Interviewer: The starting design is a nanobody against a MaoC-like domain-containing protein from the Patescibacteria group.

Target: MKFEDINVGYETEPVLCSFSEEDIKAFAKLSGDQSPLHLDDGFARTKGYKGRLAHGLLVASKFSYLVGMVIPGKDSLYLSQNLNFHRPILAGEKFKVKGTVVSKSESTKIVEIKMEIFDSEGRVAVEGRALVKII

Nanobody: QVQLQESGGGLVQPGGSLRLSCAASGRIFSSYAMSWFRQAPGKEREFVATAFWSKKLTFYADSVQGRFTVSRDNAKNTVYLQMNSLKPEDTAVYYCAIRDAYGSPDEYKYWGQGTQVTVSS

The two are predicted to dock like this:
């Protein structure tokens, strides 16, 4: 999207997502985070969860999808992202990701995007804000 | 403070339909979501569906996906649960509850008293 076409208050369509056990294993290998909380259902159950958890940063990686593919898309530089983790996402659990434009700066061409991930029941699992420059 | 009142329960034949209502009174914040839960005798209460108050965002348990639809009428402060293709396993007391989507994970702030749905031939 061009900077001029981005309006404050714009909301992306929610995107339905999930991560398989295979996806989580791949991220564990790539990131080096081999915690049994993410790789062993039995261990996760001893901690009170229904099964293994996706890594918080793997779940948050869907914010990169929003920036690179949806808003603003290919002509952007991802400048910053803060993250707050409220609830875990289980392997195979369906979740939804969406973004909302909260401000834009004419002088810098920077857009601030509120980003939210909702778990399968609609609880906020991850949220944060991105600053993205349109080039 | 919010108060919730469910209505629309009853006895229905398998394959039939019912529409539940949950009327809310009090102050409703834009971050609130209304969730439907159900509890059959001797079973744990289970999630059914969620509708957000100010967003076009809905969620469904796998067991009801495609059969149940949640909707809202903000002018009446009411959320609806349209239940189609009802099965005997849908028999339960249905409760509505409201929470802040950003609130504590362990707290549903307000609950209705429940309405009985019985699916029986």
């Amino acid at each position: 999207m061009k900077f001029e076409d981005i309006n404050v208050g714009y909301e992306t369509e929610p995107v339905l997502c999930s991560f398989s056990e295979e996806d989580i294993k791949a991220f564990a290998k790539l990131s080096g985070d081999q915690s049994p909380l993410h790789l062993d259902d039995g261990f996760a159950r001893t901690k009170g969860y229904k099964g293994r958890l996706a890594h918080g940063l793997l779940v948050a990686s869907k914010f990169s999808y929003l920036v690179g593919m949806v808003i603003p898309g290919k002509d952007s530089l991802y400048l910053s992202q803060n993250l707050n983790f409220h609830r875990p996402i289980l392997a195979g659990e369906k979740f939804k990701v969406k973004g909302t434009v909260v401000s834009k700066s004419e002088s810098t061409k920077i857009v601030e995007i509120k980003m939210e991930i909702f778990d399968s029941e609609g609880r906020v699992a991850v949220e944060g804000r991105a600053l993205v420059k349109i080039i | 403070q919010v108060q919730l009142q469910e209505s629309g329960g009853g006895l229905v034949q398998p394959g039939g339909s019912l529409r539940l209502s949950c009327a809310a009174s009090g102050r409703i914040f834009s971050s609130y979501a209304m969730s439907w839960f159900r509890q059959a005798p001797g079973k744990e209460r289970e999630f059914v569906a969620t509708a957000f108050w100010s967003k076009k965002l809905t969620f469904y348990a796998d067991s009801v996906q495609g059969r149940f639809t949640v909707s809202r009428d903000n002018a009446k402060n009411t959320v609806y649960l349209q239940m189609n293709s009802l099965k005997p396993e849908d028999t339960a007391v249905y409760y509505c509850a409201i929470r802040d989507a950003y609130g504590s994970p362990d707290e549903y702030k307000y609950w209705g008293q429940g309405t009985q749905v019985t699916v029986s031939s």

Numbering each chain sequentially, how does it sit?

Designer: All structures and binding outcomes here are computed, not measured. The nanobody covers the target's Ser120 to Val124 loop and neighbouring strands. In CDR2, Phe52, Leu57 and Phe59 gather around target Phe118, while Thr50 hydrogen-bonds to the backbone of target Glu121. In CDR3, Ala101 pairs backbones with target Val124, and Tyr102 hydrogen-bonds to target Glu116.

Interviewer: Good or bad for binding: R99L/A101I/K109D?

Designer: Very bad, by prediction. These CDR3 edits remove Arg99's hydrogen bond to the target's Glu121 backbone, but also its like-charge clash with target Arg123. Lys109 has no steady contact to lose. The variant finds no reliable pose, so the cause is unclear.

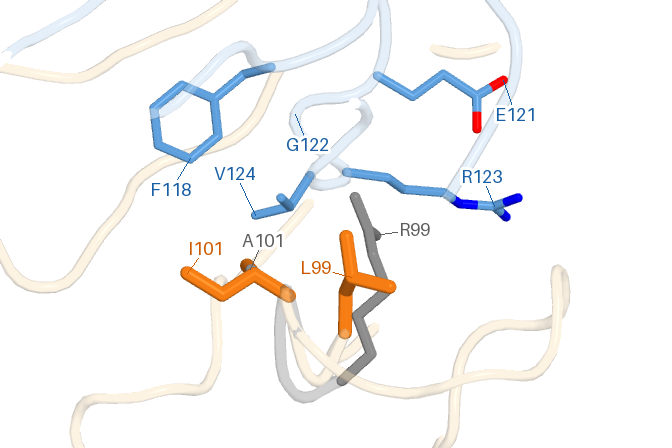
A101I and R99L near target Glu121, Arg123 and Val124, with old side chains gray, new ones orange and target residues blue. Only one of the repeated predictions is pictured each time, with dashes for its possible hydrogen bonds; the description keeps to bonds found in a majority of the models.

Interviewer: True or false: relative to the template, our best design so far, F59D/P105N would favor binding.

Designer: False; it is predicted to disfavor binding strongly, leaving the pose uncertain. Phe59 lies against target Lys96, Phe118, Glu121 and Gly122, and aspartate would replace its ring with a negative charge near that glutamate. Pro105 only grazes target Arg87.

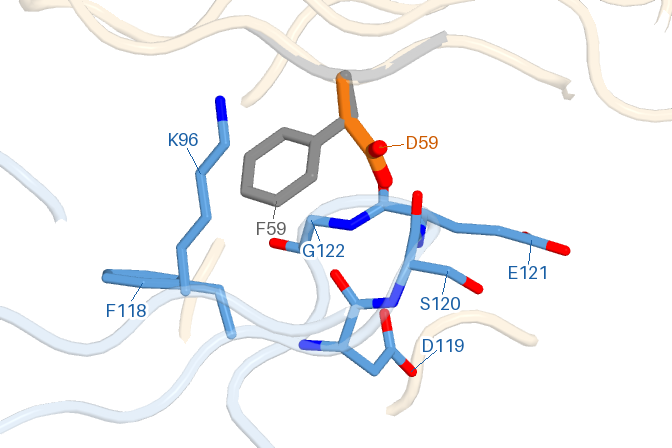
F59D laid onto the template's pose, near target Lys96, Phe118 and Glu121.

Interviewer: What does F59W/Y108F do to binding?

Designer: Decline, a large predicted one, without dependable docking. Tryptophan stays aromatic but may be too bulky for Phe59's place. Tyr108, which loses its hydroxyl, only brushes target Glu121 and Arg123.

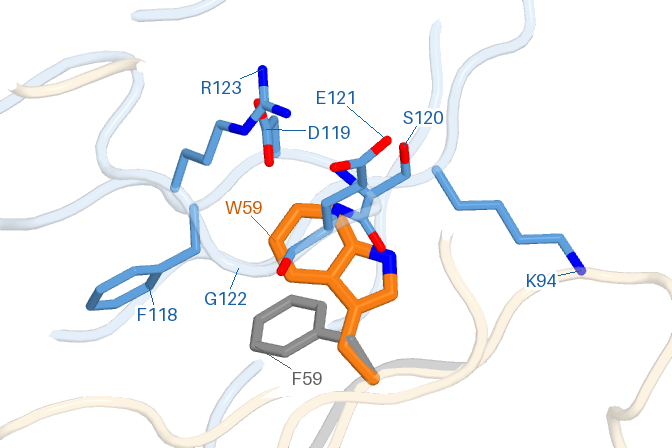
F59W laid onto the template's pose, near target Phe118 and Glu121.

Interviewer: Is T50N/F59H good or bad?

Designer: Very bad in the model, with no settled pose. Asparagine may not reproduce Thr50's bond to the target backbone, and histidine offers target Phe118 a smaller, more polar ring.

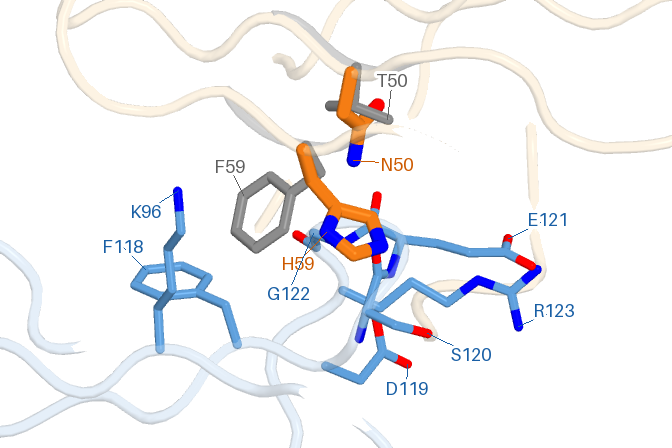
F59H and T50N laid onto the template's pose, near target Phe118 and Glu121.

Interviewer: True or false: F59A/A101I/Y102F would favor binding.

Designer: False; predicted binding falls sharply and the placement is unreliable. Alanine removes the ring at 59, and phenylalanine lacks the hydroxyl Tyr102 can offer target Glu116. Isoleucine's share can't be separated from those losses.

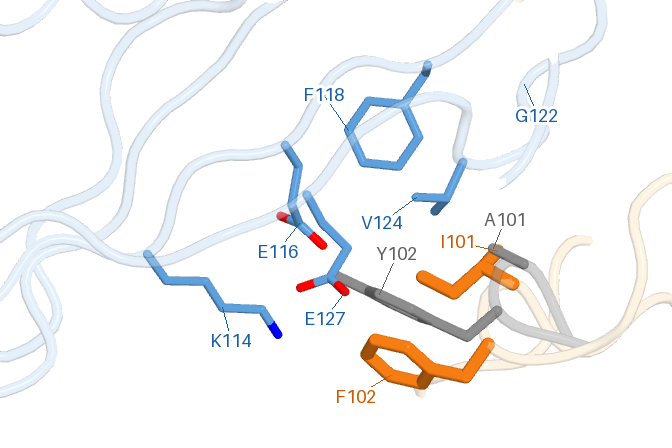
Y102F and A101I laid onto the template's pose, near target Glu116, Val124 and Glu127.

Interviewer: A verdict on F59T/P105D?

Designer: Decline, predicted to be steep, with no trustworthy pose. Threonine probably covers too little of Phe59's patch, and an aspartate at 105, potentially near target Arg87, brings no rescue.

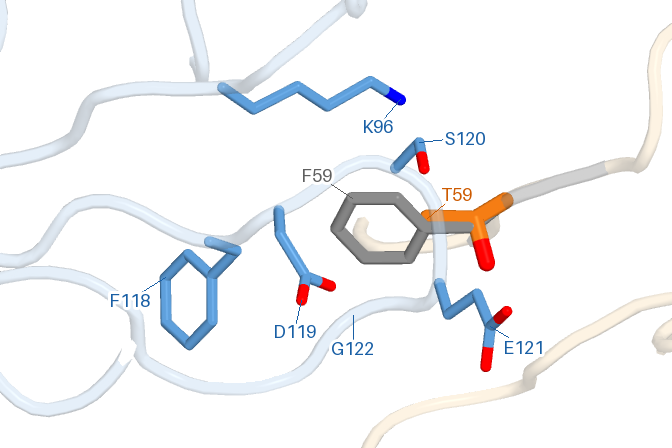
F59T laid onto the template's pose, near target Lys96, Phe118 and Gly122.

Interviewer: Good or bad: F52P/A101G?

Designer: Very bad, the prediction says, and docking is uncertain. Proline removes Phe52's contact with target Phe118 and Gly122 and could distort CDR2. Glycine may loosen the backbone that pairs with target Val124.

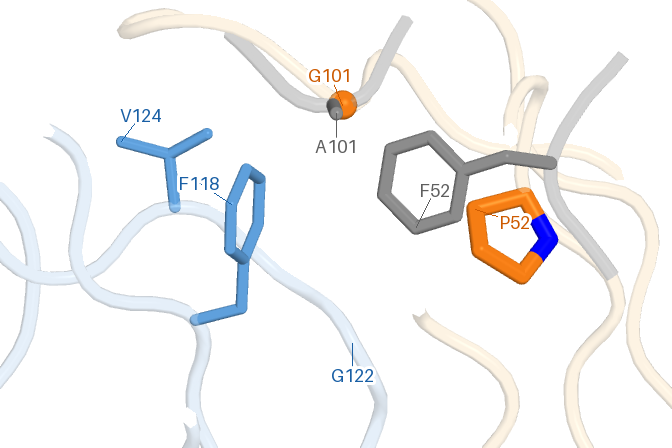
A101G and F52P near target Phe118, Gly122 and Val124.

Interviewer: Would T50N/F59L/R99S favor binding?

Designer: No, it is expected to disfavor binding heavily, and no clear pose emerges. All three original residues contact target Glu121, so the edits may undo the hold on that loop together.

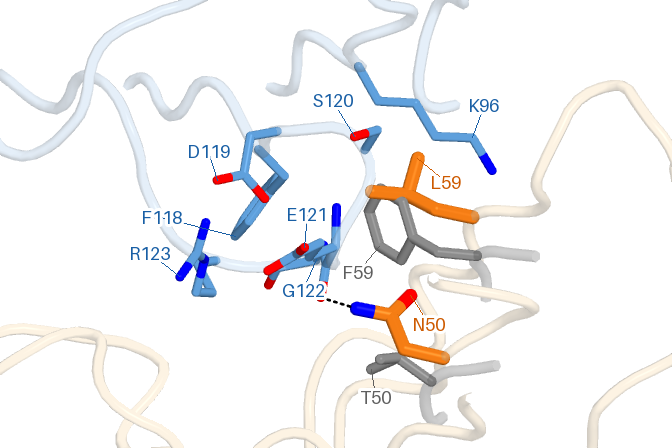
F59L and T50N near target Phe118 and Glu121.

Interviewer: And T58L/F59L?

Designer: Decline, large in the prediction, with the docking unresolved. Thr58 bonds to target Lys96 through its backbone, which leucine could still do. I suspect position 59, where leucine is hydrophobic but lacks a flat ring.

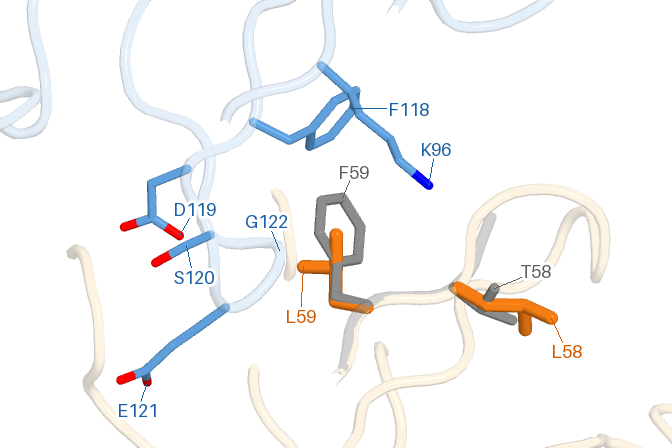
F59L and T58L laid onto the template's pose, near target Lys96 and Phe118.

Interviewer: Good or bad: R99L/A101I/S104P?

Designer: Good, as predicted, and it becomes the template. Leu99 gives up the bond to target Glu121 but rests against target Arg123 without charge repulsion. Ile101 keeps the backbone pairing with target Val124 and adds hydrophobic contact there, while Tyr108 settles against target Arg123. Ser104 grazed target Arg87; Pro104 has no steady contact, but may stiffen CDR3. The same edits at 99 and 101 fare badly alongside K109D, so their company matters.

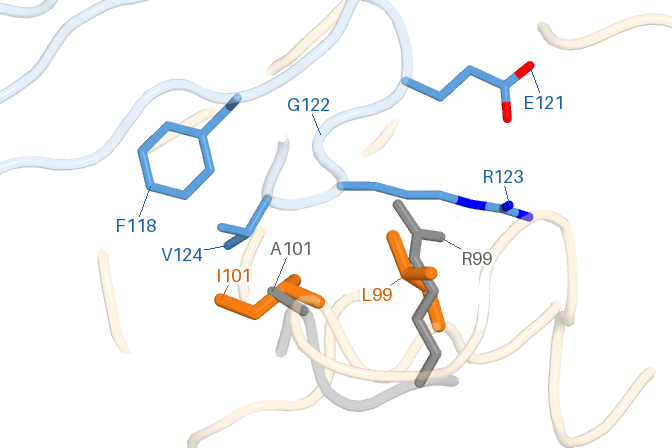
A101I and R99L near target Glu121, Arg123 and Val124.

Interviewer: True or false: S31N/F52L/K56S would favor binding.

Designer: True, in the prediction, and these edits carry forward. Leu52 keeps Phe52's contacts with target Phe118 and Gly122. Ser56 reaches target Pro14, where Lys56 had no steady partner, and binder Lys55 no longer sits near the like-charged target Lys98. Position 31 in CDR1 stays off the interface. A closer, less repulsive CDR2 fit is plausible, though no edit is isolated.

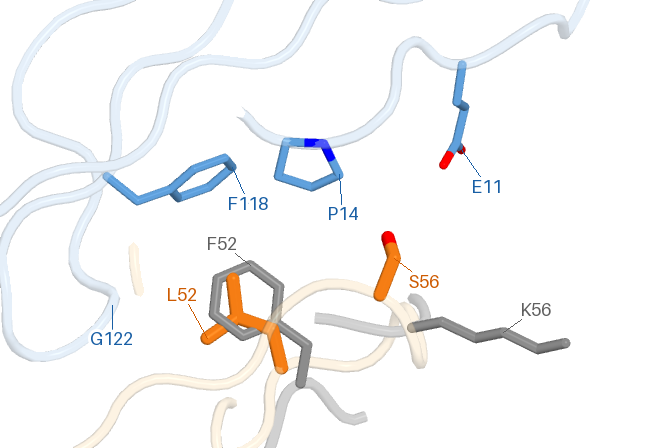
F52L and K56S near target Pro14, Phe118 and Gly122.

Interviewer: A verdict on G103S/P105S?

Designer: Improvement, as modelled, giving a new template. In the preceding one, the backbones of Gly103 and Pro105 bond to target Arg87 and Arg123 respectively. The serines make only glancing contact, but binder Asp106 gains a salt bridge with Arg87 and a backbone hydrogen bond to Arg123. The benefit seems indirect, with CDR3 presenting an existing acid to a basic patch.

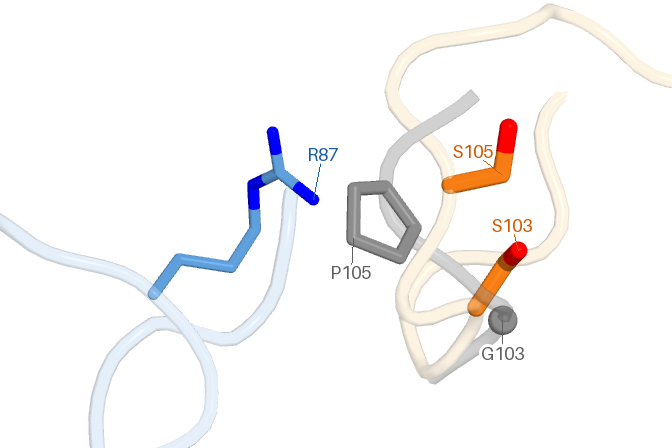
P105S and G103S near target Arg87.

Interviewer: Good or bad: E107D/Y108D/K109D?

Designer: Neither; predicted binding is about the same, so the template stays. Tyr108's hydrogen bond to target Glu121 and contact with target Arg123 go, as does Asp106's backbone bond. In exchange, Asp109 forms a salt bridge with Arg123, Ile101 leans on that arginine, and Tyr102 and Pro104 reach target His86. Position 107 stays unengaged. Gains and losses apparently cancel.

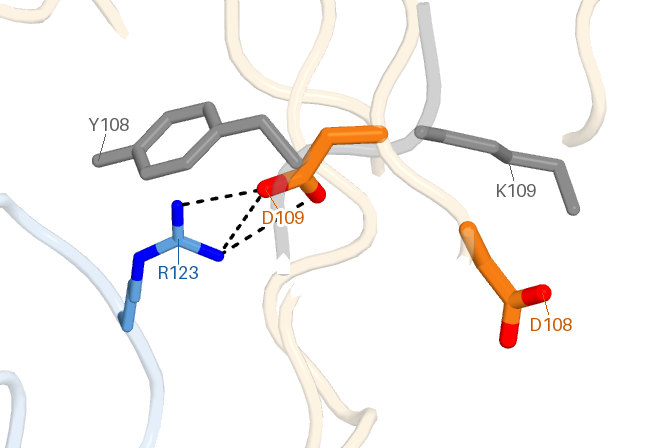
Y108D and K109D near target Arg123, with the old binder laid onto the new pose.

Interviewer: True or false: S54R/S56R/F59Y would favor binding.

Designer: False; computed binding is far worse, with no convincing pose. Ser54 skims target Glu11 and Lys98, and Ser56 touches target Pro14, so arginines could crowd that edge and repel the lysine. Tyrosine's hydroxyl may also fit poorly at 59.

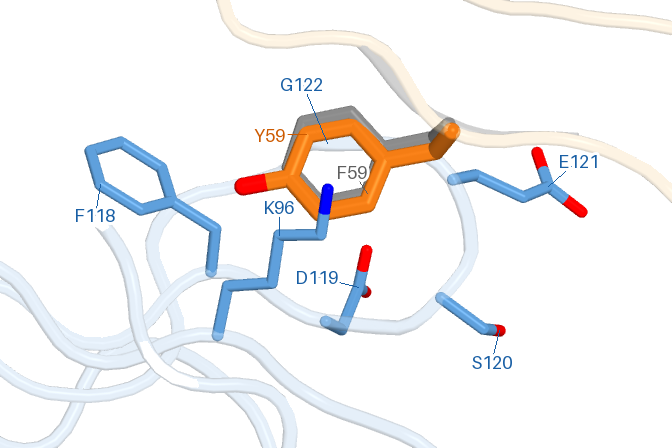
F59Y laid onto the template's pose, near target Lys96, Phe118 and Glu121.

Interviewer: Describe L57Q/F59D/Y108W.

Designer: Decline, a severe predicted one, without a firm placement. Leu57 covers target Pro14, Lys98 and Phe118, so making both it and Phe59 polar probably dismantles the hydrophobic cluster. Tryptophan also removes Tyr108's hydroxyl, a likely partner for target Glu121.

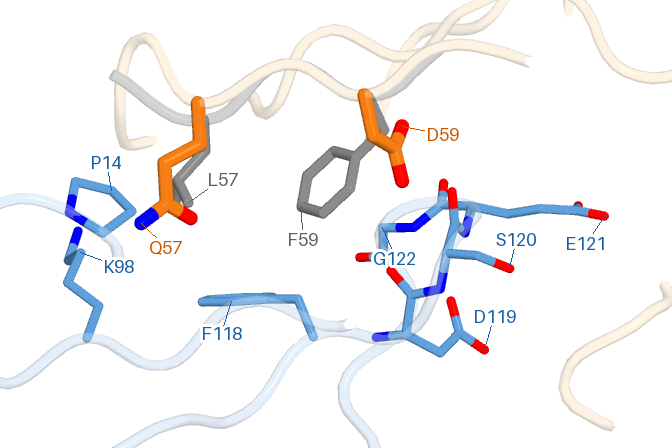
F59D and L57Q laid onto the template's pose, near target Pro14, Lys98 and Phe118.

Interviewer: Good or bad: F29S/S56P/P104S?

Designer: Very bad by prediction, with the pose in doubt. Pro104's backbone now bonds to target Arg87, and serine may relax that geometry. Proline could bend CDR2 where Ser56 meets target Pro14. Phe29 in CDR1 has no steady target contact.

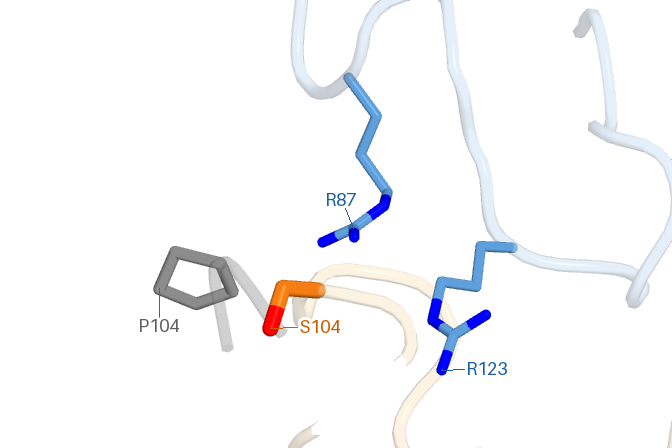
P104S laid onto the template's pose, near target Arg87 and Arg123.

Interviewer: Would F29S/K109D favor binding?

Designer: No, it is predicted to disfavor binding. Neither position holds the target before or after, and Ser105 even gains a backbone bond to target Arg123, so contacts don't explain it. Phe29 may support the nanobody's own fold.

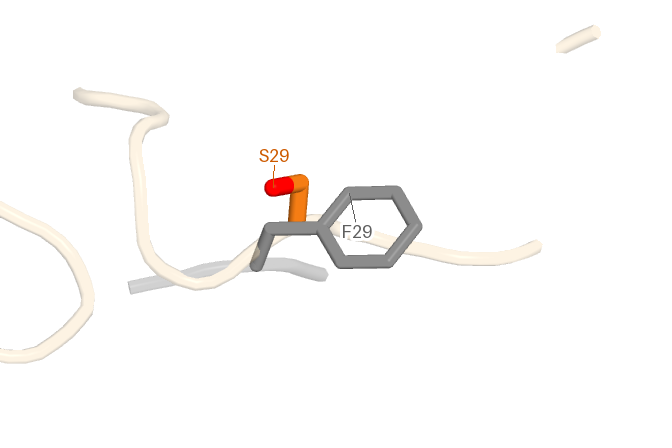
F29S, with no target residue close enough to be drawn.

Interviewer: Which design comes out best overall?

Designer: The one carrying S31N/F52L/K56S/R99L/A101I/G103S/S104P/P105S. Its predicted binding is far better than the start's, and its modelled interface is confident.

Its sequence is: QVQLQESGGGLVQPGGSLRLSCAASGRIFSNYAMSWFRQAPGKEREFVATALWSKSLTFYADSVQGRFTVSRDNAKNTVYLQMNSLKPEDTAVYYCAILDIYSPSDEYKYWGQGTQVTVSS

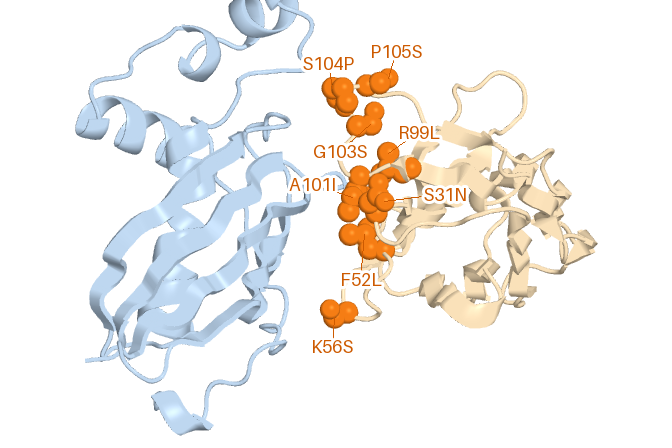
The whole final complex, target pale blue and binder pale orange, with side chains that differ from the start as orange spheres.

Interviewer: What does this target want from a binder?

Designer: The predictions favor hydrophobic cover for target Phe118 and Gly122, from binder Leu52, Leu57 and Phe59, with a small serine at 56 beside target Pro14. Every variant replacing Phe59 fares far worse, though each carries other edits too. Framework Phe47, Thr50 and Tyr108 hold target Glu121, while Thr58's backbone meets target Lys96 and framework Asp62 pairs with target Lys94.

In CDR3, they favor uncharged leucine at 99 against target Arg123, isoleucine at 101 against target Val124, and tyrosine at 102 for target Glu116. Proline at 104, flanked by serines, accompanies Asp106's salt bridge with target Arg87.

With the caution that edits come in groups, the predictions argue against polar replacements in the hydrophobic cluster, prolines at 52 or 56, extra positive charge near target Lys98, and stripping Phe29 merely because it makes no steady target contact.